Student: The target is an OmpR/PhoB-type domain-containing protein from the Terrabacteria group.

Target sequence: MSNTLCTAPVSLCKKCNSLDVDYFTRTVTNENGNIIHLTAKEFDLLYFLSSHKGQVFTKEQIYEKVWGYDNAPDASNLSSFIRKLRLKIEPHPDNPRYIITVWGVGYKFSGEEKP

Starting minibinder: QAREIFEGLDASDQDLLNDLFMGSGLPDELASLVLLAEGTSKEVLDALMRVIQNDPDISEKEKKRRKKRLKKIIKRMKKILKEVRRRNHQ

In silico complex, binder last:
Amino acid sequence: MSNTLCTAPVSLCKKCNSLDVDYFTRTVTNENGNIIHLTAKEFDLLYFLSSHKGQVFTKEQIYEKVWGYDNAPDASNLSSFIRKLRLKIEPHPDNPRYIITVWGVGYKFSGEEKP
Amino acid sequence: QAREIFEGLDASDQDLLNDLFMGSGLPDELASLVLLAEGTSKEVLDALMRVIQNDPDISEKEKKRRKKRLKKIIKRMKKILKEVRRRNHQ
Repeated sequence: MSNTLCTAPVSLCKKCNSLDVDYFTRTVTNENGNIIHLTAKEFDLLYFLSSHKGQVFTKEQIYEKVWGYDNAPDASNLSSFIRKLRLKIEPHPDNPRYIITVWGVGYKFSGEEKP
Repeated sequence: QAREIFEGLDASDQDLLNDLFMGSGLPDELASLVLLAEGTSKEVLDALMRVIQNDPDISEKEKKRRKKRLKKIIKRMKKILKEVRRRNHQ
């Protein structure tokens, strides 16, 4: 049921449906309290998006911010990274709750965190 | 209604469709989505098919596979649009 890794009260931990992204330890903990193992770039992408919850970014903006100008050889690979990341962090990768595709623009992290 | 059509697709279909739209140069992203789902604009469909055909990084086999997948996505979008419109009449 609940996992002792959650720092919230036990009853609140049973309702922890949020992903915990820790920049300093580069650790991602899911809602069950389990550590999710990401590659360096998968973590960087998740951290960037989750640091700007609700903000929509184009593929080009994401490439620039996460890979830099000269290190992003092919913009078409972003959807592959997104797919891999969803498989690791989303309870239902085909109906994601965290990393959302925005029609005509690009991607965002869930928008509920900021009123 | 356009957002409901898009949100009704699974994430992999959403990603493919969005990538094709972004590569097509089509204006008015919401209108293009509805026109595609209605099947009333050959121009929108042809623009997306051209993005697939003109991709230099994929084989001819993969181009055929993606064109088939796009047609399946459009069929699903048509179903979603009909359901959305049915609910809005209630």

Tutor: Every structure and outcome here is a computed prediction, untested by experiment.

Student: Is binding to the target diminished when the binder carries D15L?

Tutor: Yes, predicted binding is greatly diminished, so the starting design remains the current lead. D15, on binder helix 2, forms a salt bridge with target R86, hydrogen-bonds to T101 and rests against Y107. Leucine is similar in size but can make neither polar interaction, which may be why the variant has no reliable placement on the target.

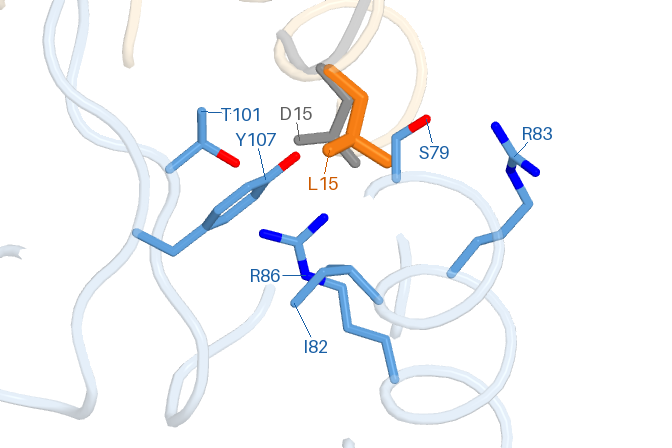
D15L is overlaid on the earlier design's pose near target R86, T101 and Y107, with the old side chain gray, the new one orange and target residues blue. In every panel, a dashed line is a polar contact in that particular model; a bond that most other predictions lack is treated as absent in the text.

Student: Is D15N/F21V likely to gain or lose affinity?

Tutor: It is predicted to lose a great deal. Asparagine can still hydrogen-bond but lacks the charge that pairs with target R86. Valine shortens the reach of binder F21, whose ring extends from helix 2 to target W103 and G104. No convincing binding arrangement emerges, and either replacement could be responsible.

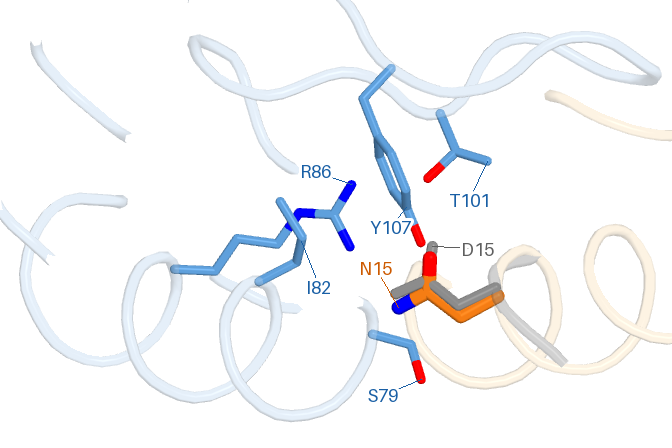
D15N is superimposed on the earlier design's pose beside target R86, T101 and Y107.

Student: Suppose I introduce N18T/M22S. What happens to binding?

Tutor: Predicted binding decreases sharply. N18, on binder helix 2, lies against target T101 and W103 and hydrogen-bonds to the backbone of V102 and G104. Binder M22, a turn along, touches target G104. Both new side chains are shorter and may not span those gaps, though the variant's position is too uncertain to tell.

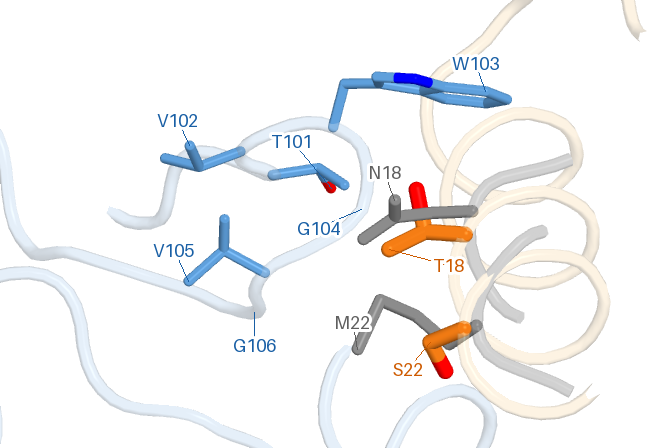
N18T/M22S is shown with the target stretch from T101 to G106.

Student: Does E7Y/E29L retain, exceed or fall short of the current lead's binding?

Tutor: It exceeds it in the predictions and becomes the current lead. On binder helix 1, E7 has no lasting contact, whereas Y7 hydrogen-bonds to the backbone of target T101 and W103. On helix 3, L29 stays against target W103 but gives up E29's backbone hydrogen bond to it and the contact with G104. Binder L17 also loses touch with W103. The tyrosine's bonds and a greasier neighbor for the tryptophan plausibly outweigh these losses, but their shares cannot be separated.

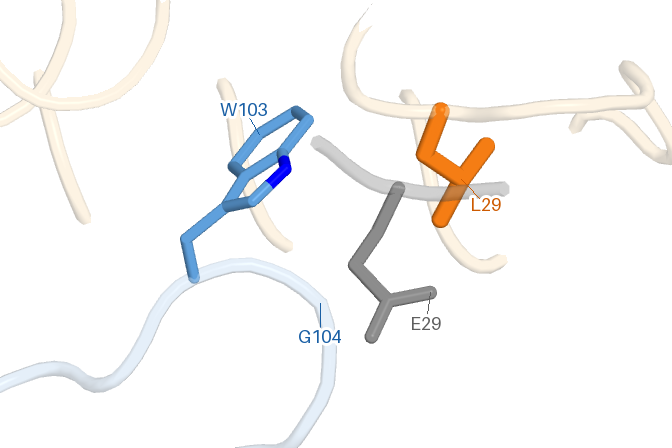
E29L appears beside target W103 and G104.

Student: Does N18E/D19L weaken binding relative to that design?

Tutor: Yes, modelled binding is much weaker. Glutamate removes the binder N18 amide that bonds to the target backbone, and leucine cannot keep the salt bridge from binder D19, also on helix 2, to target K59. Either loss might explain why the complex takes no dependable shape.

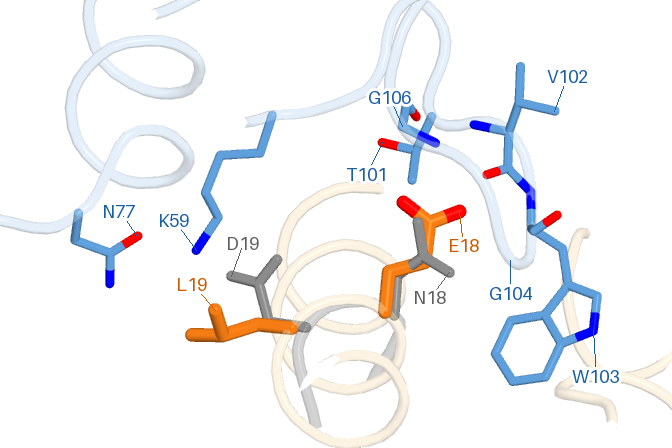
N18E/D19L is laid over the earlier design's pose near target K59, V102 and G104.

Student: Would you expect F6I/N18L to gain or lose affinity?

Tutor: A large loss is expected. F6, on binder helix 1, sits against target T101 and W103, and isoleucine removes its aromatic face. Leucine roughly matches binder N18 in size, but its side chain cannot hydrogen-bond. Both are plausible costs, although the variant's own contacts are unresolved.

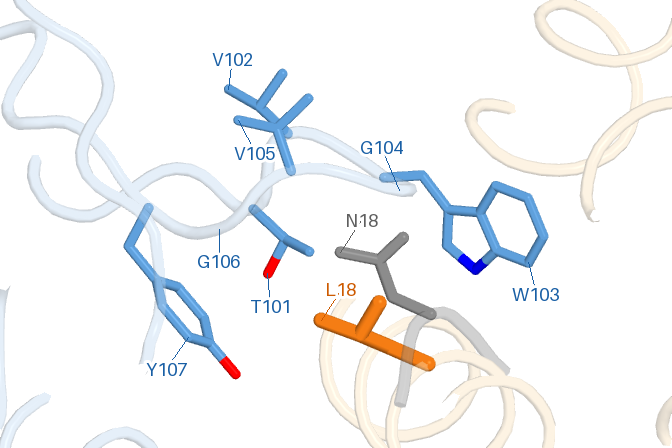
N18L is drawn with target residues T101 through Y107.

Student: What happens to binding if I introduce D10K/D55R?

Tutor: Predicted binding increases, and both loop replacements join the current lead. Binder D10 puts a negative charge near target D94, while K10 keeps the contact without that repulsion. Binder D55 has no stable partner, and R55 only grazes target S76 and N77. Binder D15 also gains a hydrogen bond to target Y107. Charge relief is a reasonable explanation, though this step does not isolate it.

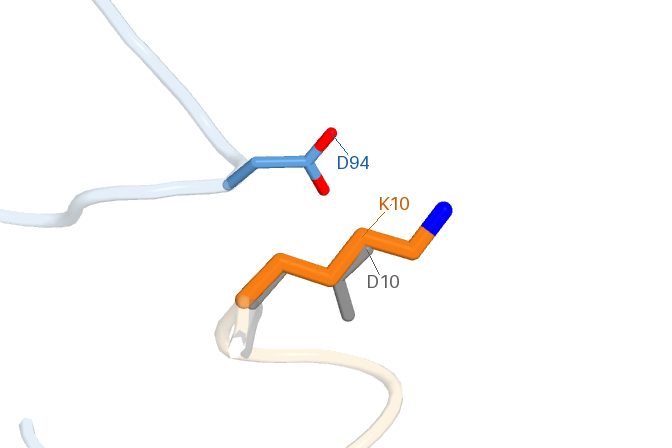
D10K is shown next to target D94.

Student: Does A11M/N18L match, beat or fall short of the current lead?

Tutor: It falls far short in predicted binding. A11, on binder helix 2, nestles against target D94 and P96, with a hydrogen bond between its backbone and that of D94. Methionine may crowd this close approach, while leucine again removes the binder's N18 amide. Without a trustworthy bound structure, the blame cannot be divided.

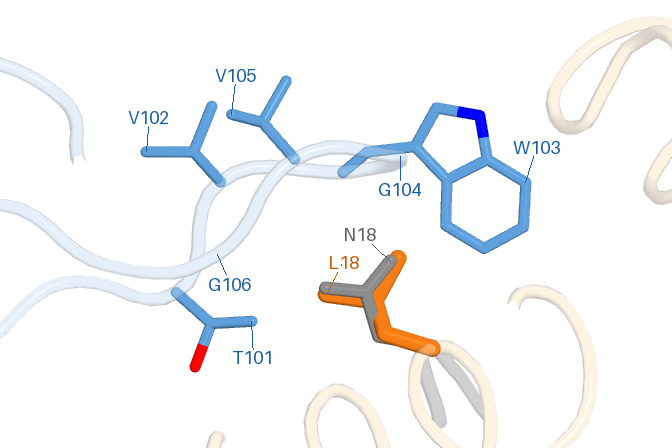
N18L is overlaid on the earlier design's pose alongside target T101 through G106.

Student: Is binding diminished with F6L/K10Y?

Tutor: Yes, severely, according to the predictions. Leucine takes away the binder's F6 ring beside target T101 and W103, and tyrosine puts a bulky neutral group where binder K10 meets the acidic target D94. The variant cannot be placed with confidence, so these are only possible causes.

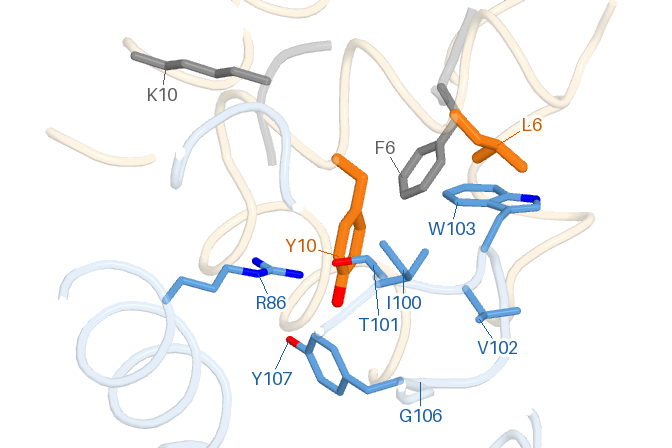
F6L/K10Y is set on the earlier design's pose near target R86, T101 and W103.

Student: Is N18V/R55W more likely to gain affinity or lose it?

Tutor: To lose it, by a wide predicted margin. Valine lacks the hydrogen-bonding group of binder N18 and is less comfortable in a helix. Since binder R55 only brushes target S76 and N77, I suspect position 18, but the bound arrangement is unclear and the large tryptophan could also interfere.

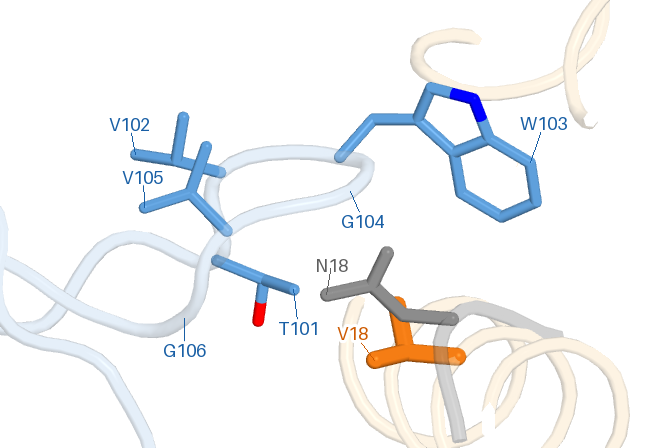
N18V is pictured with target T101 through G106.

Student: Say I introduce L30D. How does binding respond?

Tutor: Computed binding increases, making this the current lead. L30, on binder helix 3, leans on target W103, whereas D30 hydrogen-bonds to it. Tryptophan is mostly hydrophobic, but its ring NH can donate to a carboxylate, which probably explains the benefit of this single replacement. Binder Y7 also settles against W103 while losing its bond to the target T101 backbone.

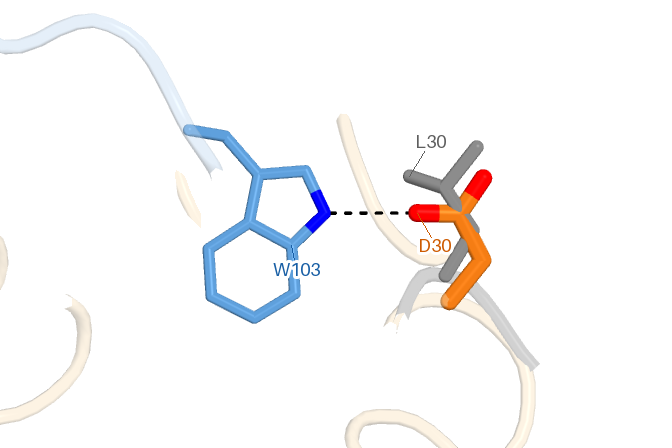
L30D is shown beside target W103.

Student: Does F6Y/Y7T retain the current lead's binding, exceed it or fall short?

Tutor: Its predicted binding falls far short. Binder Y6 keeps F6's contact with target W103 but not with T101. Binder T7 makes no persistent contact, where Y7 both lies against W103 and bonds to its backbone. Binder L17 regains contact with W103, apparently too little compensation for a looser grip by helix 1.

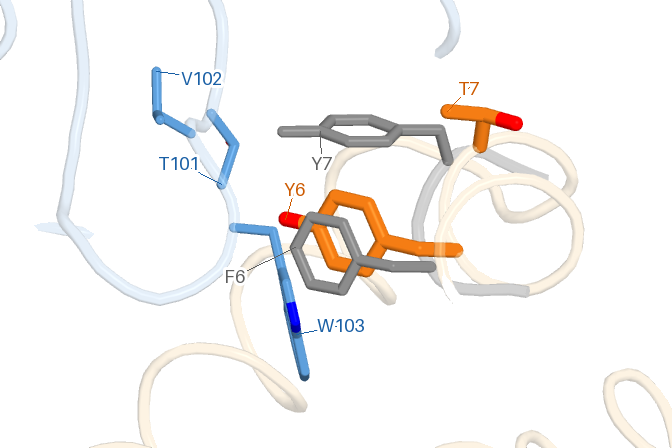
F6Y/Y7T appears with target T101, V102 and W103.

Student: Is binding reduced in the A11K/S12Y variant?

Tutor: Yes, a large reduction is predicted. Binder K11 still touches target P96 but loses A11's contact and backbone hydrogen bond with D94. Binder S12 only skims D94, and Y12 lies against target R83 instead. Binder K10 also parts from D94, and binder D57 loses a hydrogen bond to target S76. The larger side chains may be prying this end of helix 2 from the target loop.

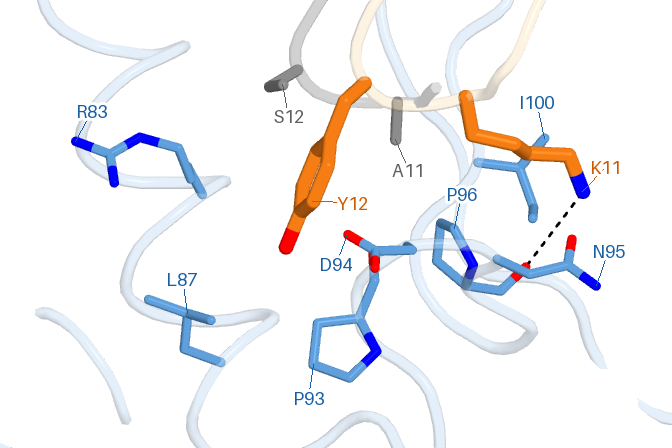
A11K/S12Y is drawn near target R83, D94 and P96.

Student: Should A2V/R55M gain or lose affinity?

Tutor: Likely neither; predicted affinity holds about level, and the current lead is unchanged. On binder helix 1, V2 makes fuller contact with target W103 than A2 does. M55 drops the hydrogen bond that binder R55 now makes to target S76, and binder D57 loses its own, while binder Y7 recovers its bond to the target T101 backbone. These changes may cancel, or each may matter little.

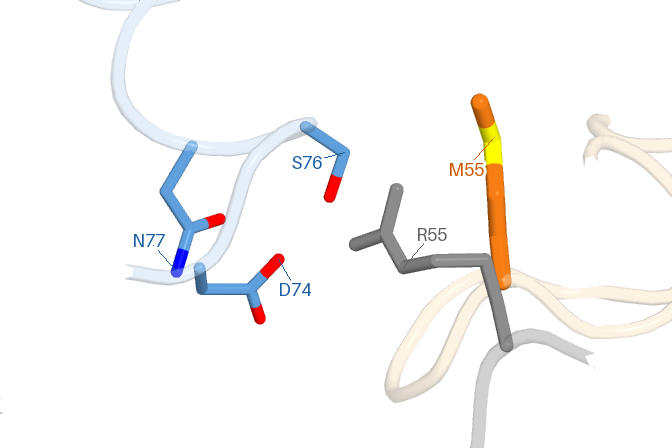
R55M is shown with target D74, S76 and N77.

Student: If I bring in N18S/R55N, what becomes of binding?

Tutor: It drops steeply in the predictions. Binder S18 scarcely reaches target T101 and loses N18's contact with W103 and bonds to the V102 and G104 backbone. Binder N55 merely brushes target S76 instead of bonding to it. Binder D57 also loses its S76 bond and sits near the like-charged target D74, while binder D15 and M22 no longer rest against target Y107 and V105, respectively. Losing the S76 bonds is tolerated in the previous step, so N18S is the likelier cause.

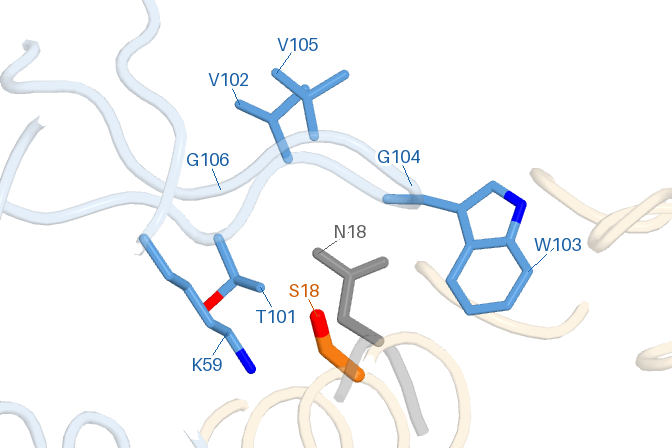
N18S is pictured with target K59 and T101 through G106.

Student: Does M22V keep, surpass or fall below the current lead's binding?

Tutor: It keeps roughly the same predicted binding and is not carried forward. Binder M22 touches target G104 and V105, while V22 reaches only G104, and binder Y7 regains its bond to the target T101 backbone. Methionine's full length seems dispensable here.

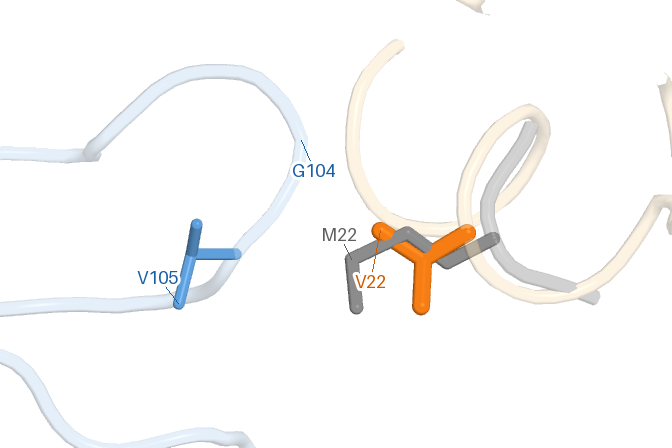
M22V appears beside target G104 and V105.

Student: Which design ranks highest overall?

Tutor: The one carrying E7Y/D10K/E29L/L30D/D55R. It is predicted to bind far better than the start, with a confidently modelled interface.

Its sequence: QAREIFYGLKASDQDLLNDLFMGSGLPDLDASLVLLAEGTSKEVLDALMRVIQNRPDISEKEKKRRKKRLKKIIKRMKKILKEVRRRNHQ

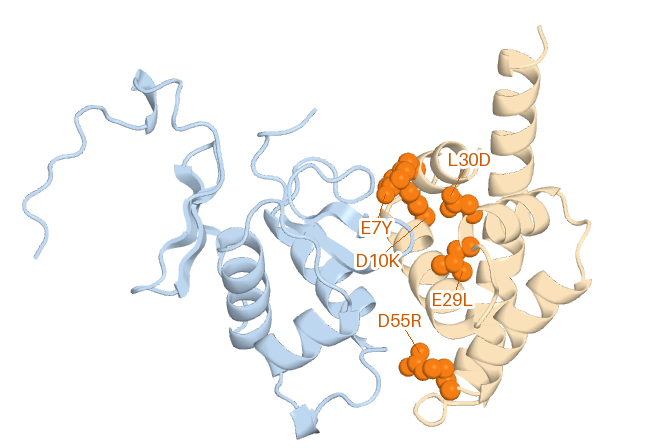
The whole final complex shows the target in pale blue and the binder in pale orange, with side chains that differ from the start as orange spheres.

Student: What does this target want from a binder?

Tutor: The predictions favor polar anchors on binder helix 2: D15 for target R86, T101 and Y107, and N18 for the backbone of V102 and G104. Binder D19 adds an acidic partner for target K59. Every variant lacking D15 or N18 fares far worse, although only D15 is replaced alone.

They also favor surrounding target W103 with the binder's aromatic F6, Y7 and F21, aliphatic L29 and L33, and a hydrogen-bond acceptor at D30. Near target D94, they prefer a small residue at binder position 11 and appear to favor lysine over aspartate at 10. Binder positions 2, 22 and 55 seem to allow some variation.

The changes they discourage are making the polar anchors hydrophobic, shortening N18, crowding position 11 and removing the rings around target W103, though most of that evidence comes from paired replacements.